# Mutating a nanobody against an Ilumatobacter polyketide cyclase/dehydrase/lipid transport protein

The target, possibly one domain of this protein: MKPWWVEREIAAPAGEAWALLVDVERWPAWGPSVSDAGLDGDAFGLGATGWVRTAVGVRVPFEITSFEDGEEWGWKVAGIPATDHRVRPVTDDRCVVGFGVPPLVAPYALVCRRALATIDGLLTG

The starting nanobody, numbered sequentially rather than by an antibody scheme: QVQLQESGGGLVQAGGSLRLSCAASGNTDAFRFMGWYRQAPGKEREFVAAIDDDGGTEYADSVKGRFTISRDNAKNTVYLQMNSLKPEDTAVYYCASIFFAYWGQGTQVTVSS

A model of the two together, with the target as the first chain:
């Protein structure tokens, strides 16, 4: 089953968008479903683990299950495969940021579009 | 800690209109992403419309162009304006908080031909 990608072009370099996506401390600033988060070790990458506090206050573990530095990562949350995340450059000063989900219920597309709008604001404001 | 109260359902002829309301009380963070769902007899509950706290919306294909979701943040209330109603729209309509899985008790909408 192909993942469905929700995407936004942003007037910011891909490297800056990538840095925001892999900085676990910054996830609550743009991820509506995450109220807090932490990484267990020093480095974000394949096999890295940590925890998120959900919007309802429940703390759950995560593991990074796919990782292509500067391009894409995916994860499991509480043992369940979750969203993929990607960035691709358009120009030196523009990129596309996307969230990949398995076939979506429509409400989750709204959550992803809101997250992308917040990411845009953080990178361009 | 969170309460959702739907109102505005009723009996209406095909082609008619109804406006549903969902008054919310309690933790306002639970209301950032709100939605309407419906369940017809013998069918699974299905998504109708959703709205975020910034005016973003999403609709099921079956209602696009006929239904409009809106909100009044001062009143903590979400609305579903339903126009050009069809017998297929007959269902119990539920208001829900997307992240917190809170549901109202539902309001019956019946569309007669």
């Amino acid at each position: 089953m192909k993942p469905w990608w929700v995407e936004r072009e942003i007037a910011a370099p891909a490297g800056e968008a990538w840095a925001l996506l892999v900085d676990v401390e910054r996830w609550p600033a743009w991820g509506p479903s995450v109220s807090d988060a932490g990484l267990d070790g020093d480095a974000f990458g394949l096999g890295a683990t940590g925890w998120v506090r959900t919007a309802v206050g429940v703390r759950v573990p995560f593991e990074i299950t796919s990782f292509e530095d500067g391009e894409e990562w995916g994860w499991k949350v509480a043992g369940i495969p979750a969203t993929d995340h990607r960035v691709r450059p358009v120009t030196d000063d523009r990129c596309v940021v996307g969230f990949g989900v398995p076939p979506l219920v429509a409400p989750y597309a709204l959550v992803c579009r809101r997250a992308l709008a917040t990411i845009d604001g953080l990178l361009t404001g | 800690q969170v309460q959702l109260q739907e109102s505005g359902g009723g009996l209406v002829q095909a082609g008619g209109s109804l406006r549903l309301s969902c008054a919310a009380s309690g933790n306002t963070d639970a209301f950032r992403f709100m939605g309407w769902y419906r369940q017809a007899p013998g069918k699974e509950r299905e998504f109708v419309a959703a709205i975020d706290d910034d005016g973003g919306t999403e609709y099921a294909d079956s209602v696009k162009g006929r239904f409009t979701i809106s909100r009044d943040n001062a009143k903590n209330t979400v609305y579903l304006q339903m126009n050009s109603l069809k017998p297929e729209d007959t269902a119990v309509y539920y208001c829900a908080s997307i992240f917190f899985a809170y549901w109202g008790q539902g309001t019956q909408v019946t569309v007669s031909s």

Every structure and outcome here is computed, and no binding has been measured.

## Round 1

The binder's Glu58, in CDR2, forms a salt bridge with the target's Arg113. Which way does Glu58Leu shift affinity?

Upward, the prediction says, and this variant becomes the incumbent. Leucine gives up the bridge and rests on the target's Pro107, suggesting that a nonpolar contact is worth more here than an exposed charge pair.

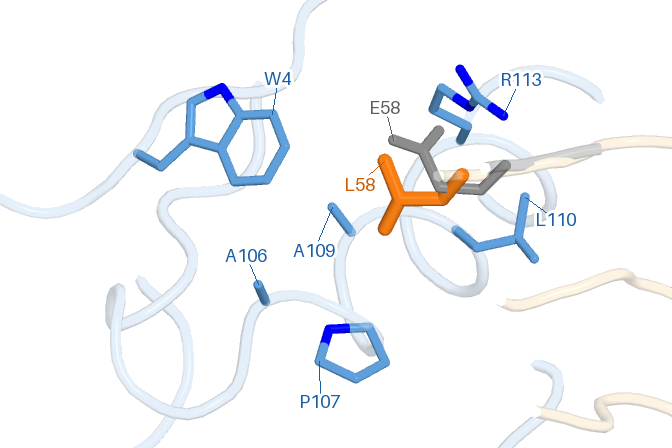
Glu58Leu near the target's Pro107 and Arg113, with the old side chain gray, the new one orange and target residues blue. Dashes in these pictures mark polar contacts in a single prediction; some don't hold up in repeat predictions, and the text doesn't count them.

## Round 2

Asp29, in CDR1, has no steady target contact. Does Asp29Gln tighten or loosen binding?

Seemingly neither, as modelled, so the incumbent stays. Glutamine only grazes the target's Ala55, probably too lightly to matter.

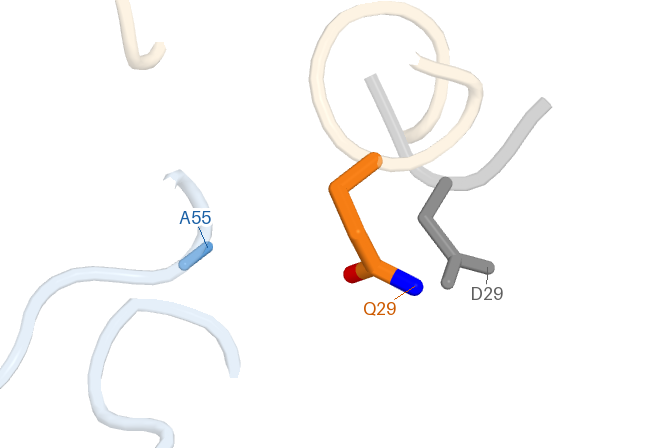
Asp29Gln beside the target's Ala55.

## Round 3

Asp53, in CDR2, forms a salt bridge with the target's Arg114. Does Asp53Arg damage the interface?

Yes, predicted binding suffers severely, and the mutation is dropped. No reliable bound arrangement emerges, plausibly because two positive charges now face each other.

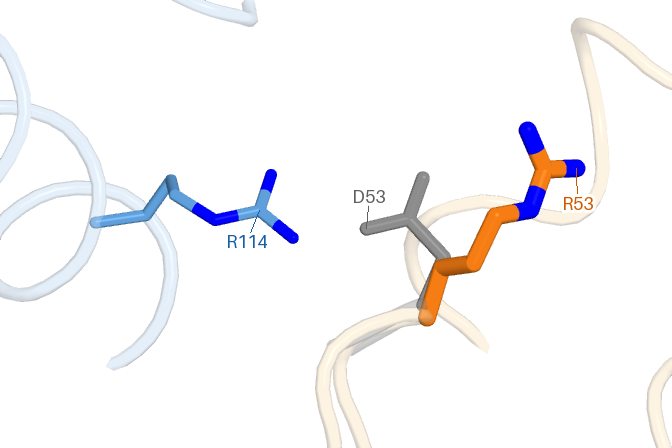
Asp53Arg, overlaid on the earlier pose, beside the target's Arg114.

## Round 4

In CDR3, Phe100 lies against the target's Ala55 and Val56, while Ala101, like Asp29, has no steady contact. Where does Asp29Gln + Phe100Gly + Ala101Gly send affinity?

Predicted affinity rises, making this the incumbent. Gln29 brushes the target's Ala55 and Val56, Gly100 skims Val56, and Gly101 stays clear. The binder's Leu58 trades Pro107 for the target's Trp4. Since Asp29Gln alone changed little, the glycines may help by letting CDR3 relax, though the contacts do not explain the gain.

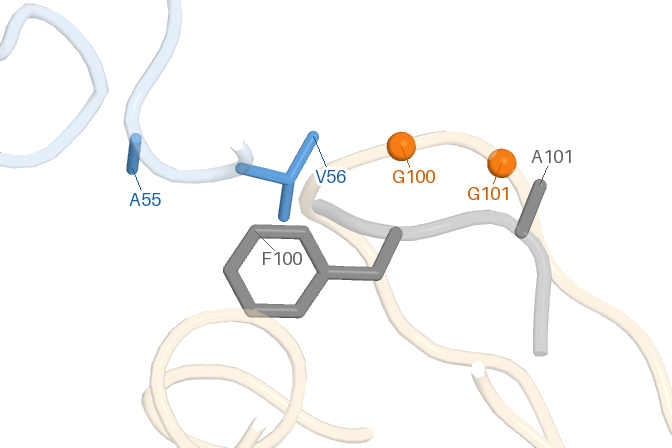
Phe100Gly + Ala101Gly near the target's Ala55 and Val56.

## Round 5

Phe33, in CDR1, nestles among the target's Pro32, Leu110, Val111 and Arg114. In CDR2, Gly56 grazes the target's Leu110 and Arg113, and Thr57 has a backbone hydrogen bond to Arg113. Is binding tighter or looser with Phe33Trp + Gly56His + Thr57Glu?

Much looser, by prediction, so the incumbent stands. Glu57 keeps the hydrogen bond and His56 brushes Leu110, but Trp33 loses Arg114, and the binder's Phe99 leaves the target's Pro32 and Ala55. The larger ring may disturb the fit, though it is not tested alone.

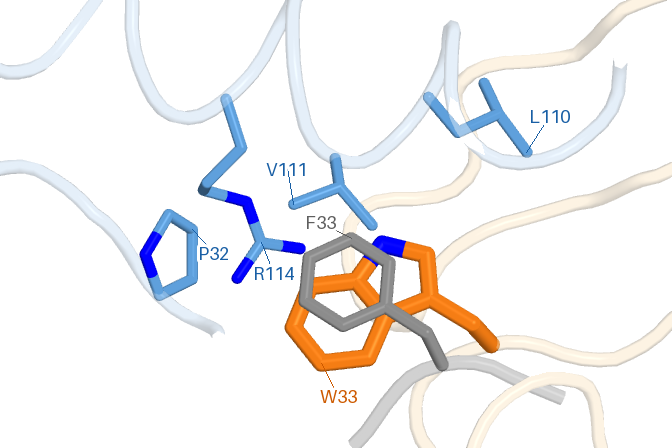
Phe33Trp among the target's Pro32, Leu110, Val111 and Arg114.

## Round 6

Asn27 grazes the target's Val56 and Ile51 its Leu110. Asp52 rests on Leu110 and, like Asp53, pairs with the target's Arg114. Does Asn27His + Ile51Asp + Asp52Leu + Asp53Glu harm the interface?

Yes, expected binding falls sharply, and the set is discarded. The complex cannot be placed with confidence. Removing one acid at Arg114 and lengthening another could be responsible, as could a charge at the normally inward-facing position 51.

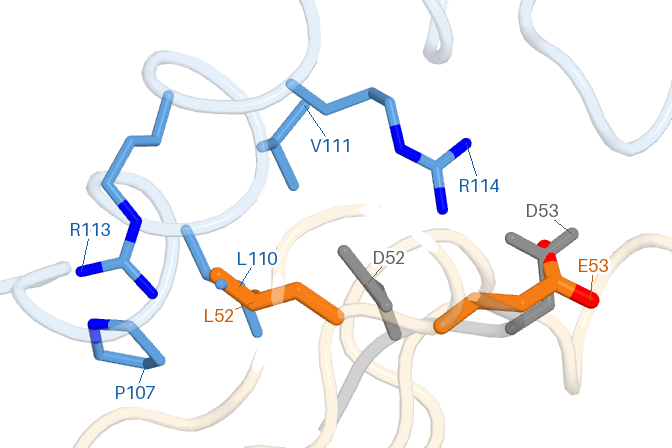
Asp52Leu + Asp53Glu, overlaid on the earlier pose, near the target's Leu110 and Arg114.

## Round 7

Phe33 sits in its cluster of target residues, Ile51 skims the target's Leu110, and Thr57 bonds to its Arg113. Which way does Phe33Leu + Ile51Asn + Thr57Asn move affinity?

Steeply downward in the model, leaving the incumbent in place. The asparagines keep their predecessors' contacts, but Leu33 holds only the target's Pro107 and Leu110. Leucine may be too small for this space, and new framework contacts evidently do not compensate.

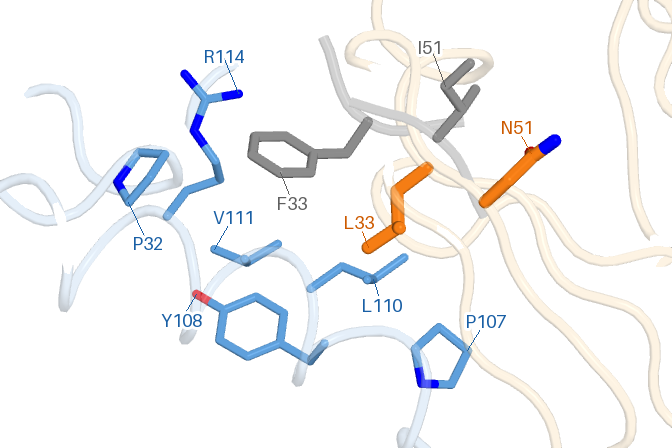
Phe33Leu + Ile51Asn near the target's Pro32, Pro107, Leu110 and Val111.

## Round 8

Gly56 lies just within reach of the target's Leu110 and Arg113. Does Gly56Asp tighten or loosen binding?

Neither, by prediction, and it is not kept. Asp56 rests on Leu110 and pairs with Arg113, while the binder's Asp54 pairs with the target's Arg114 and Leu58 loses Trp4. Exposed salt bridges may barely repay the cost of shedding water.

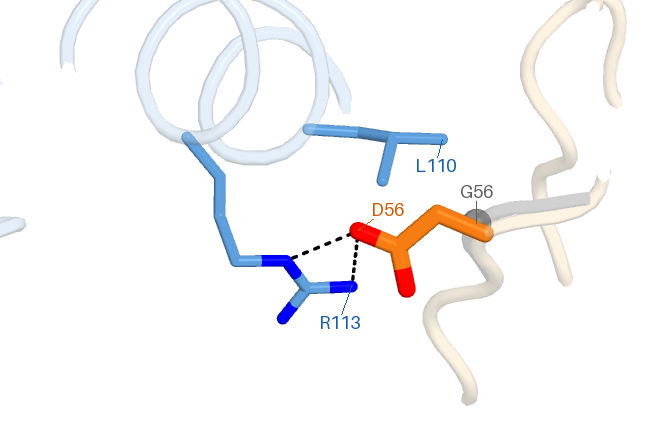
Gly56Asp beside the target's Leu110 and Arg113.

## Round 9

Phe99, in CDR3, covers the target's Pro32, Ser33, Ala55 and Val111. Does Phe99Leu damage the interface?

No, predicted binding holds, though the incumbent stays. Leucine reaches the same residues, so an aromatic ring seems unnecessary here.

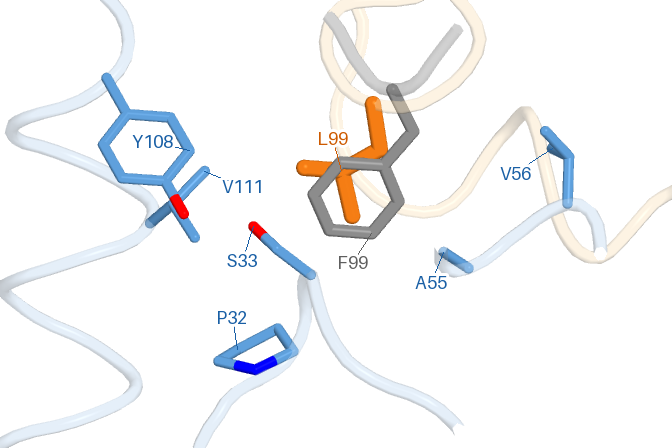
Phe99Leu among the target's Pro32, Ser33, Ala55 and Val111.

## Round 10

Ala30 grazes the target's Val56, Arg32 sits near its like-charged Arg114, and Leu58 touches its Trp4 and Leu110. Where does Ala30Phe + Arg32Ile + Leu58Phe take affinity?

Far lower, as computed, and the set is dropped. Phe30 settles on Val56, Ile32 removes the charge conflict, and Phe58 spreads over the target's Trp4, Ala106, Pro107 and Ala109. However, the binder's Tyr37 and Ile98 both lose Pro107, so the added bulk may displace neighbors.

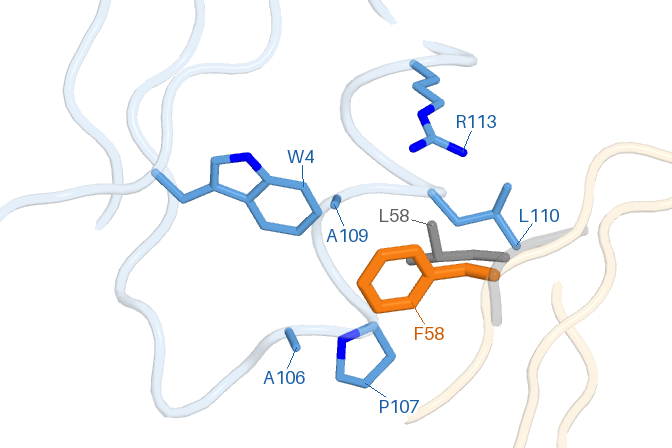
Leu58Phe near the target's Trp4, Ala106, Pro107 and Ala109.

## Round 11

Asn27 and Gly56 touch the target lightly, while Phe33 meets its Pro32, Leu110, Val111 and Arg114. Does Asn27Phe + Phe33Tyr + Gly56Gln tighten or loosen binding?

It loosens predicted binding greatly, so the incumbent remains. Phe27 has no steady contact and Gln56 only faint ones. Tyr33 hydrogen-bonds to Arg114, but both it and the binder's Phe99 lose Pro32. The hydroxyl may shift the ring from its seat.

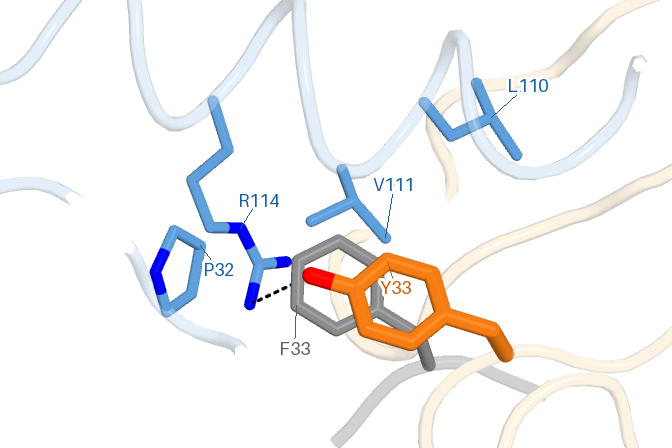
Phe33Tyr among the target's Pro32, Leu110, Val111 and Arg114.

## Round 12

Asn27 skims the target's Val56, Phe33 occupies its usual cluster, and Leu58 meets the target's Trp4 and Leu110. Does Asn27Ile + Phe33Tyr + Leu58Val hurt the interface?

Yes, modelled binding suffers badly, and nothing is kept. Ile27 has no steady contact and Val58 retains leucine's partners, but the binder's Thr57 loses its bond to Arg113. Tyr33 again gains a hydrogen bond to Arg114 and loses Pro32, which strengthens suspicion of tyrosine without isolating it.

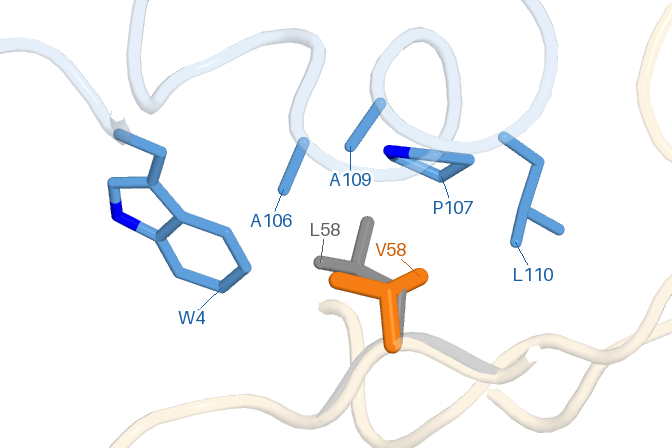
Leu58Val, with the old binder overlaid on the new pose, near the target's Trp4 and Leu110.

## Round 13

Phe33 and Phe99 share the target's Pro32 and Val111, Ile51 brushes its Leu110, and Asp53 pairs with its Arg114. Which way does Phe33Met + Ile51Leu + Asp53Glu + Phe99Met shift affinity?

Sharply downward, by prediction, and the incumbent stands. No trustworthy pose is found. Each swap looks mild, but trading both rings for flexible chains while lengthening the acid may leave too little to fix the orientation.

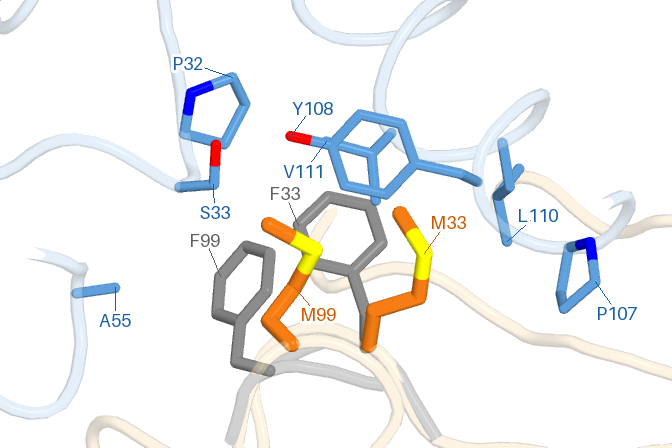
Phe33Met + Phe99Met, overlaid on the earlier pose, near the target's Pro32, Leu110 and Val111.

## Round 14

Asn27 and Gly56 make only glancing contacts, while Leu58 rests on the target's Trp4 and Leu110. Is binding tighter or looser with Asn27Arg + Gly56Ala + Leu58Asn?

Far looser in the model, so the set is discarded. Arg27 and Ala56 remain peripheral, and Asn58 merely skims the target's Ala106, Pro107, Ala109 and Arg113. A polar amide probably suits this largely nonpolar patch poorly.

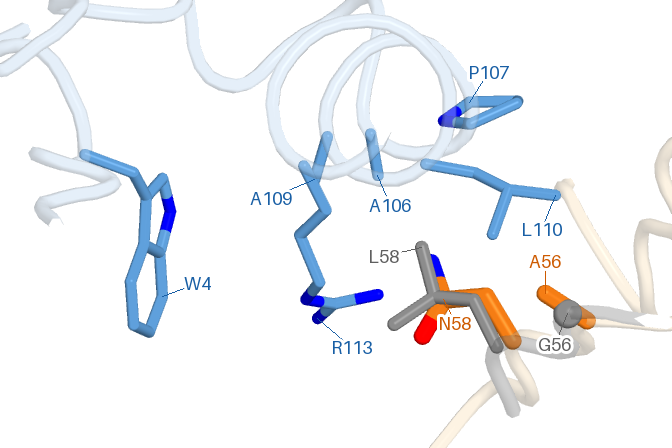
Leu58Asn + Gly56Ala near the target's Trp4, Pro107, Leu110 and Arg113.

## Round 15

Phe33 and Phe99 flank the target's Val111, and Asp53 pairs with its Arg114. Does Phe33Lys + Asp53Asn + Phe99Tyr damage the interface?

Yes, predicted binding collapses, and the incumbent stays. The binder finds no dependable placement. Lysine would bring positive charge to a nonpolar site beside Arg114 just as a neutralizing acid disappears, and either change could be costly.

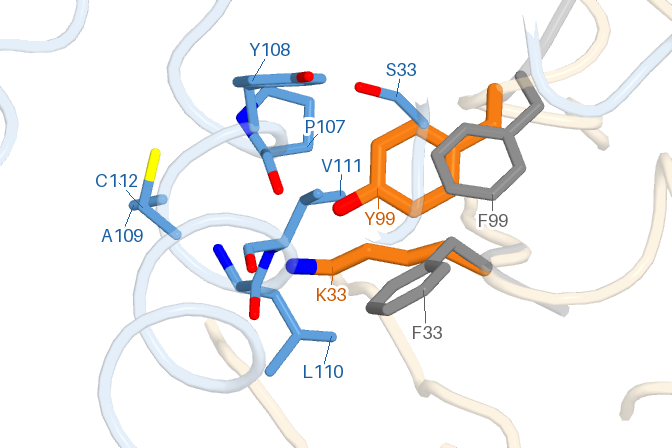
Phe99Tyr + Phe33Lys, overlaid on the earlier pose, near the target's Ser33, Leu110 and Val111.

## Round 16

Asn27 grazes the target's Val56, while Phe33, Leu58 and Phe99 cover nonpolar target surface from Trp4 to Ala55. Where does Asn27Thr + Phe33Trp + Leu58Ala + Phe99Leu send affinity?

Expected affinity drops steeply, and none of these is kept. Thr27 loses contact, Trp33 keeps the old ring's partners, Ala58 only brushes the target's Leu110, and Leu99 retains its Ala55 and Val111. Phe99Leu was tolerated alone, so the shrunken side chain at 58 and the enlarged ring at 33 are likelier causes.

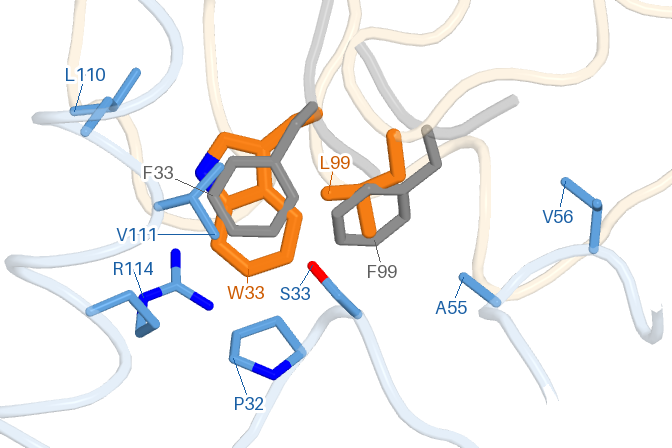
Phe33Trp + Phe99Leu near the target's Pro32, Ala55, Val111 and Arg114.

## Round 17

Thr28 has no steady contact, Ile51 and Gly56 skim the target's Leu110, and Phe99 covers its Pro32, Ser33, Ala55 and Val111. Does Thr28Glu + Ile51Met + Gly56Asp + Phe99Ile tighten or loosen binding?

It tightens predicted binding and gives a new incumbent. Glu28 stays clear, Met51 brushes Leu110, and Ile99 touches just Ala55 and Val111. Asp56 rests on Leu110 and pairs with the target's Arg113, while the binder's Asp54 engages Arg114. Gly56Asp formed these bridges alone without benefit, so the gain presumably needs the other mutations, and none can be singled out.

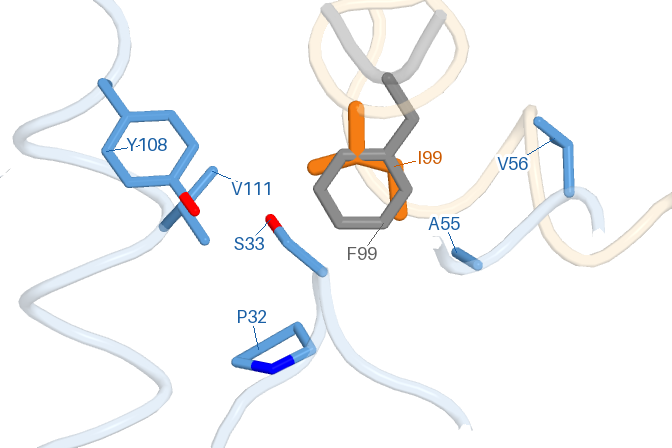
Phe99Ile near the target's Ala55 and Val111.

## Round 18

Gln29 grazes the target's Ala55 and Met51 its Leu110, while Asp56 rests on Leu110 and pairs with Arg113. Does Gln29Phe + Met51Ile + Asp56Glu harm the interface?

Yes, computed binding weakens, so the incumbent remains. Phe29 and Ile51 keep the same light contacts, but Glu56 loses the salt bridge and only skims Leu110. The longer acid may fit less well, although reverting Met51 could also matter.

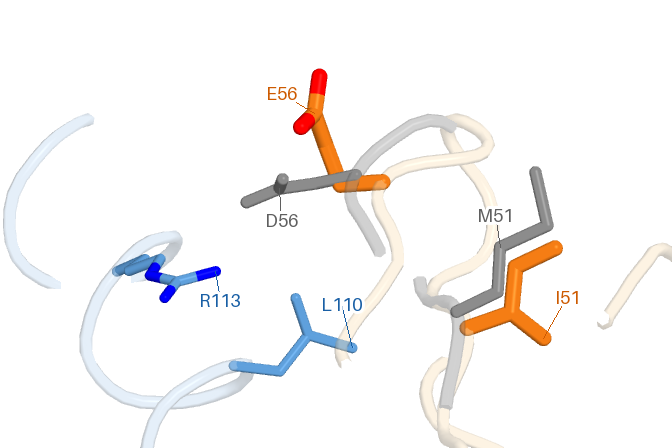
Asp56Glu + Met51Ile near the target's Leu110 and Arg113.

## Round 19

Asp54, in CDR2, lies against the target's Arg114 and forms a salt bridge with it. Which way does Asp54Gly shift affinity?

Neither way, by prediction, and the incumbent stays. Glycine hardly reaches Arg114, but the binder's Asp52 and Asp53 probably satisfy that charge already.

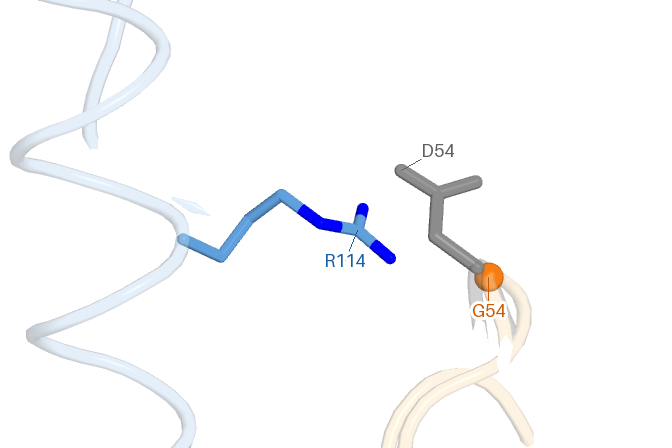
Asp54Gly beside the target's Arg114.

## What the target wants

The best design is the round 17 incumbent, with a confidently modelled interface and far better predicted binding than the start. It carries Thr28Glu + Asp29Gln + Ile51Met + Gly56Asp + Glu58Leu + Phe99Ile + Phe100Gly + Ala101Gly.

Its sequence: QVQLQESGGGLVQAGGSLRLSCAASGNEQAFRFMGWYRQAPGKEREFVAAMDDDGDTLYADSVKGRFTISRDNAKNTVYLQMNSLKPEDTAVYYCASIIGGYWGQGTQVTVSS

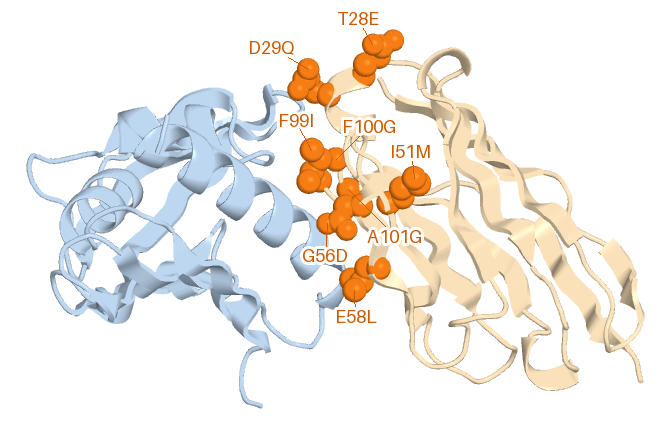
The final complex, with the target pale blue, the binder pale orange and side chains that differ from the start as orange spheres.

The predictions favor nonpolar cover for the target's helical Pro107, Leu110 and Val111, with acids facing its Arg114. On the binder, they favor phenylalanine at 33, where every replacement fared badly, though always alongside other mutations. Leucine suits 58, joining the framework's Tyr37 and Phe47 on Pro107. Position 99 accepts phenylalanine, leucine or isoleucine, and glycines do well after it.

The modelled charge pairing favors keeping the binder's Asp52 and especially Asp53, while Asp54 looks dispensable. Asp56 and the backbone bond at 57 engage the target's Arg113, though the Asp56 bridge brings no gain alone. The predictions argue against positive charge at 53, against resizing or adding polarity at 33 and 58, and against assuming that extra contacts mean tighter binding.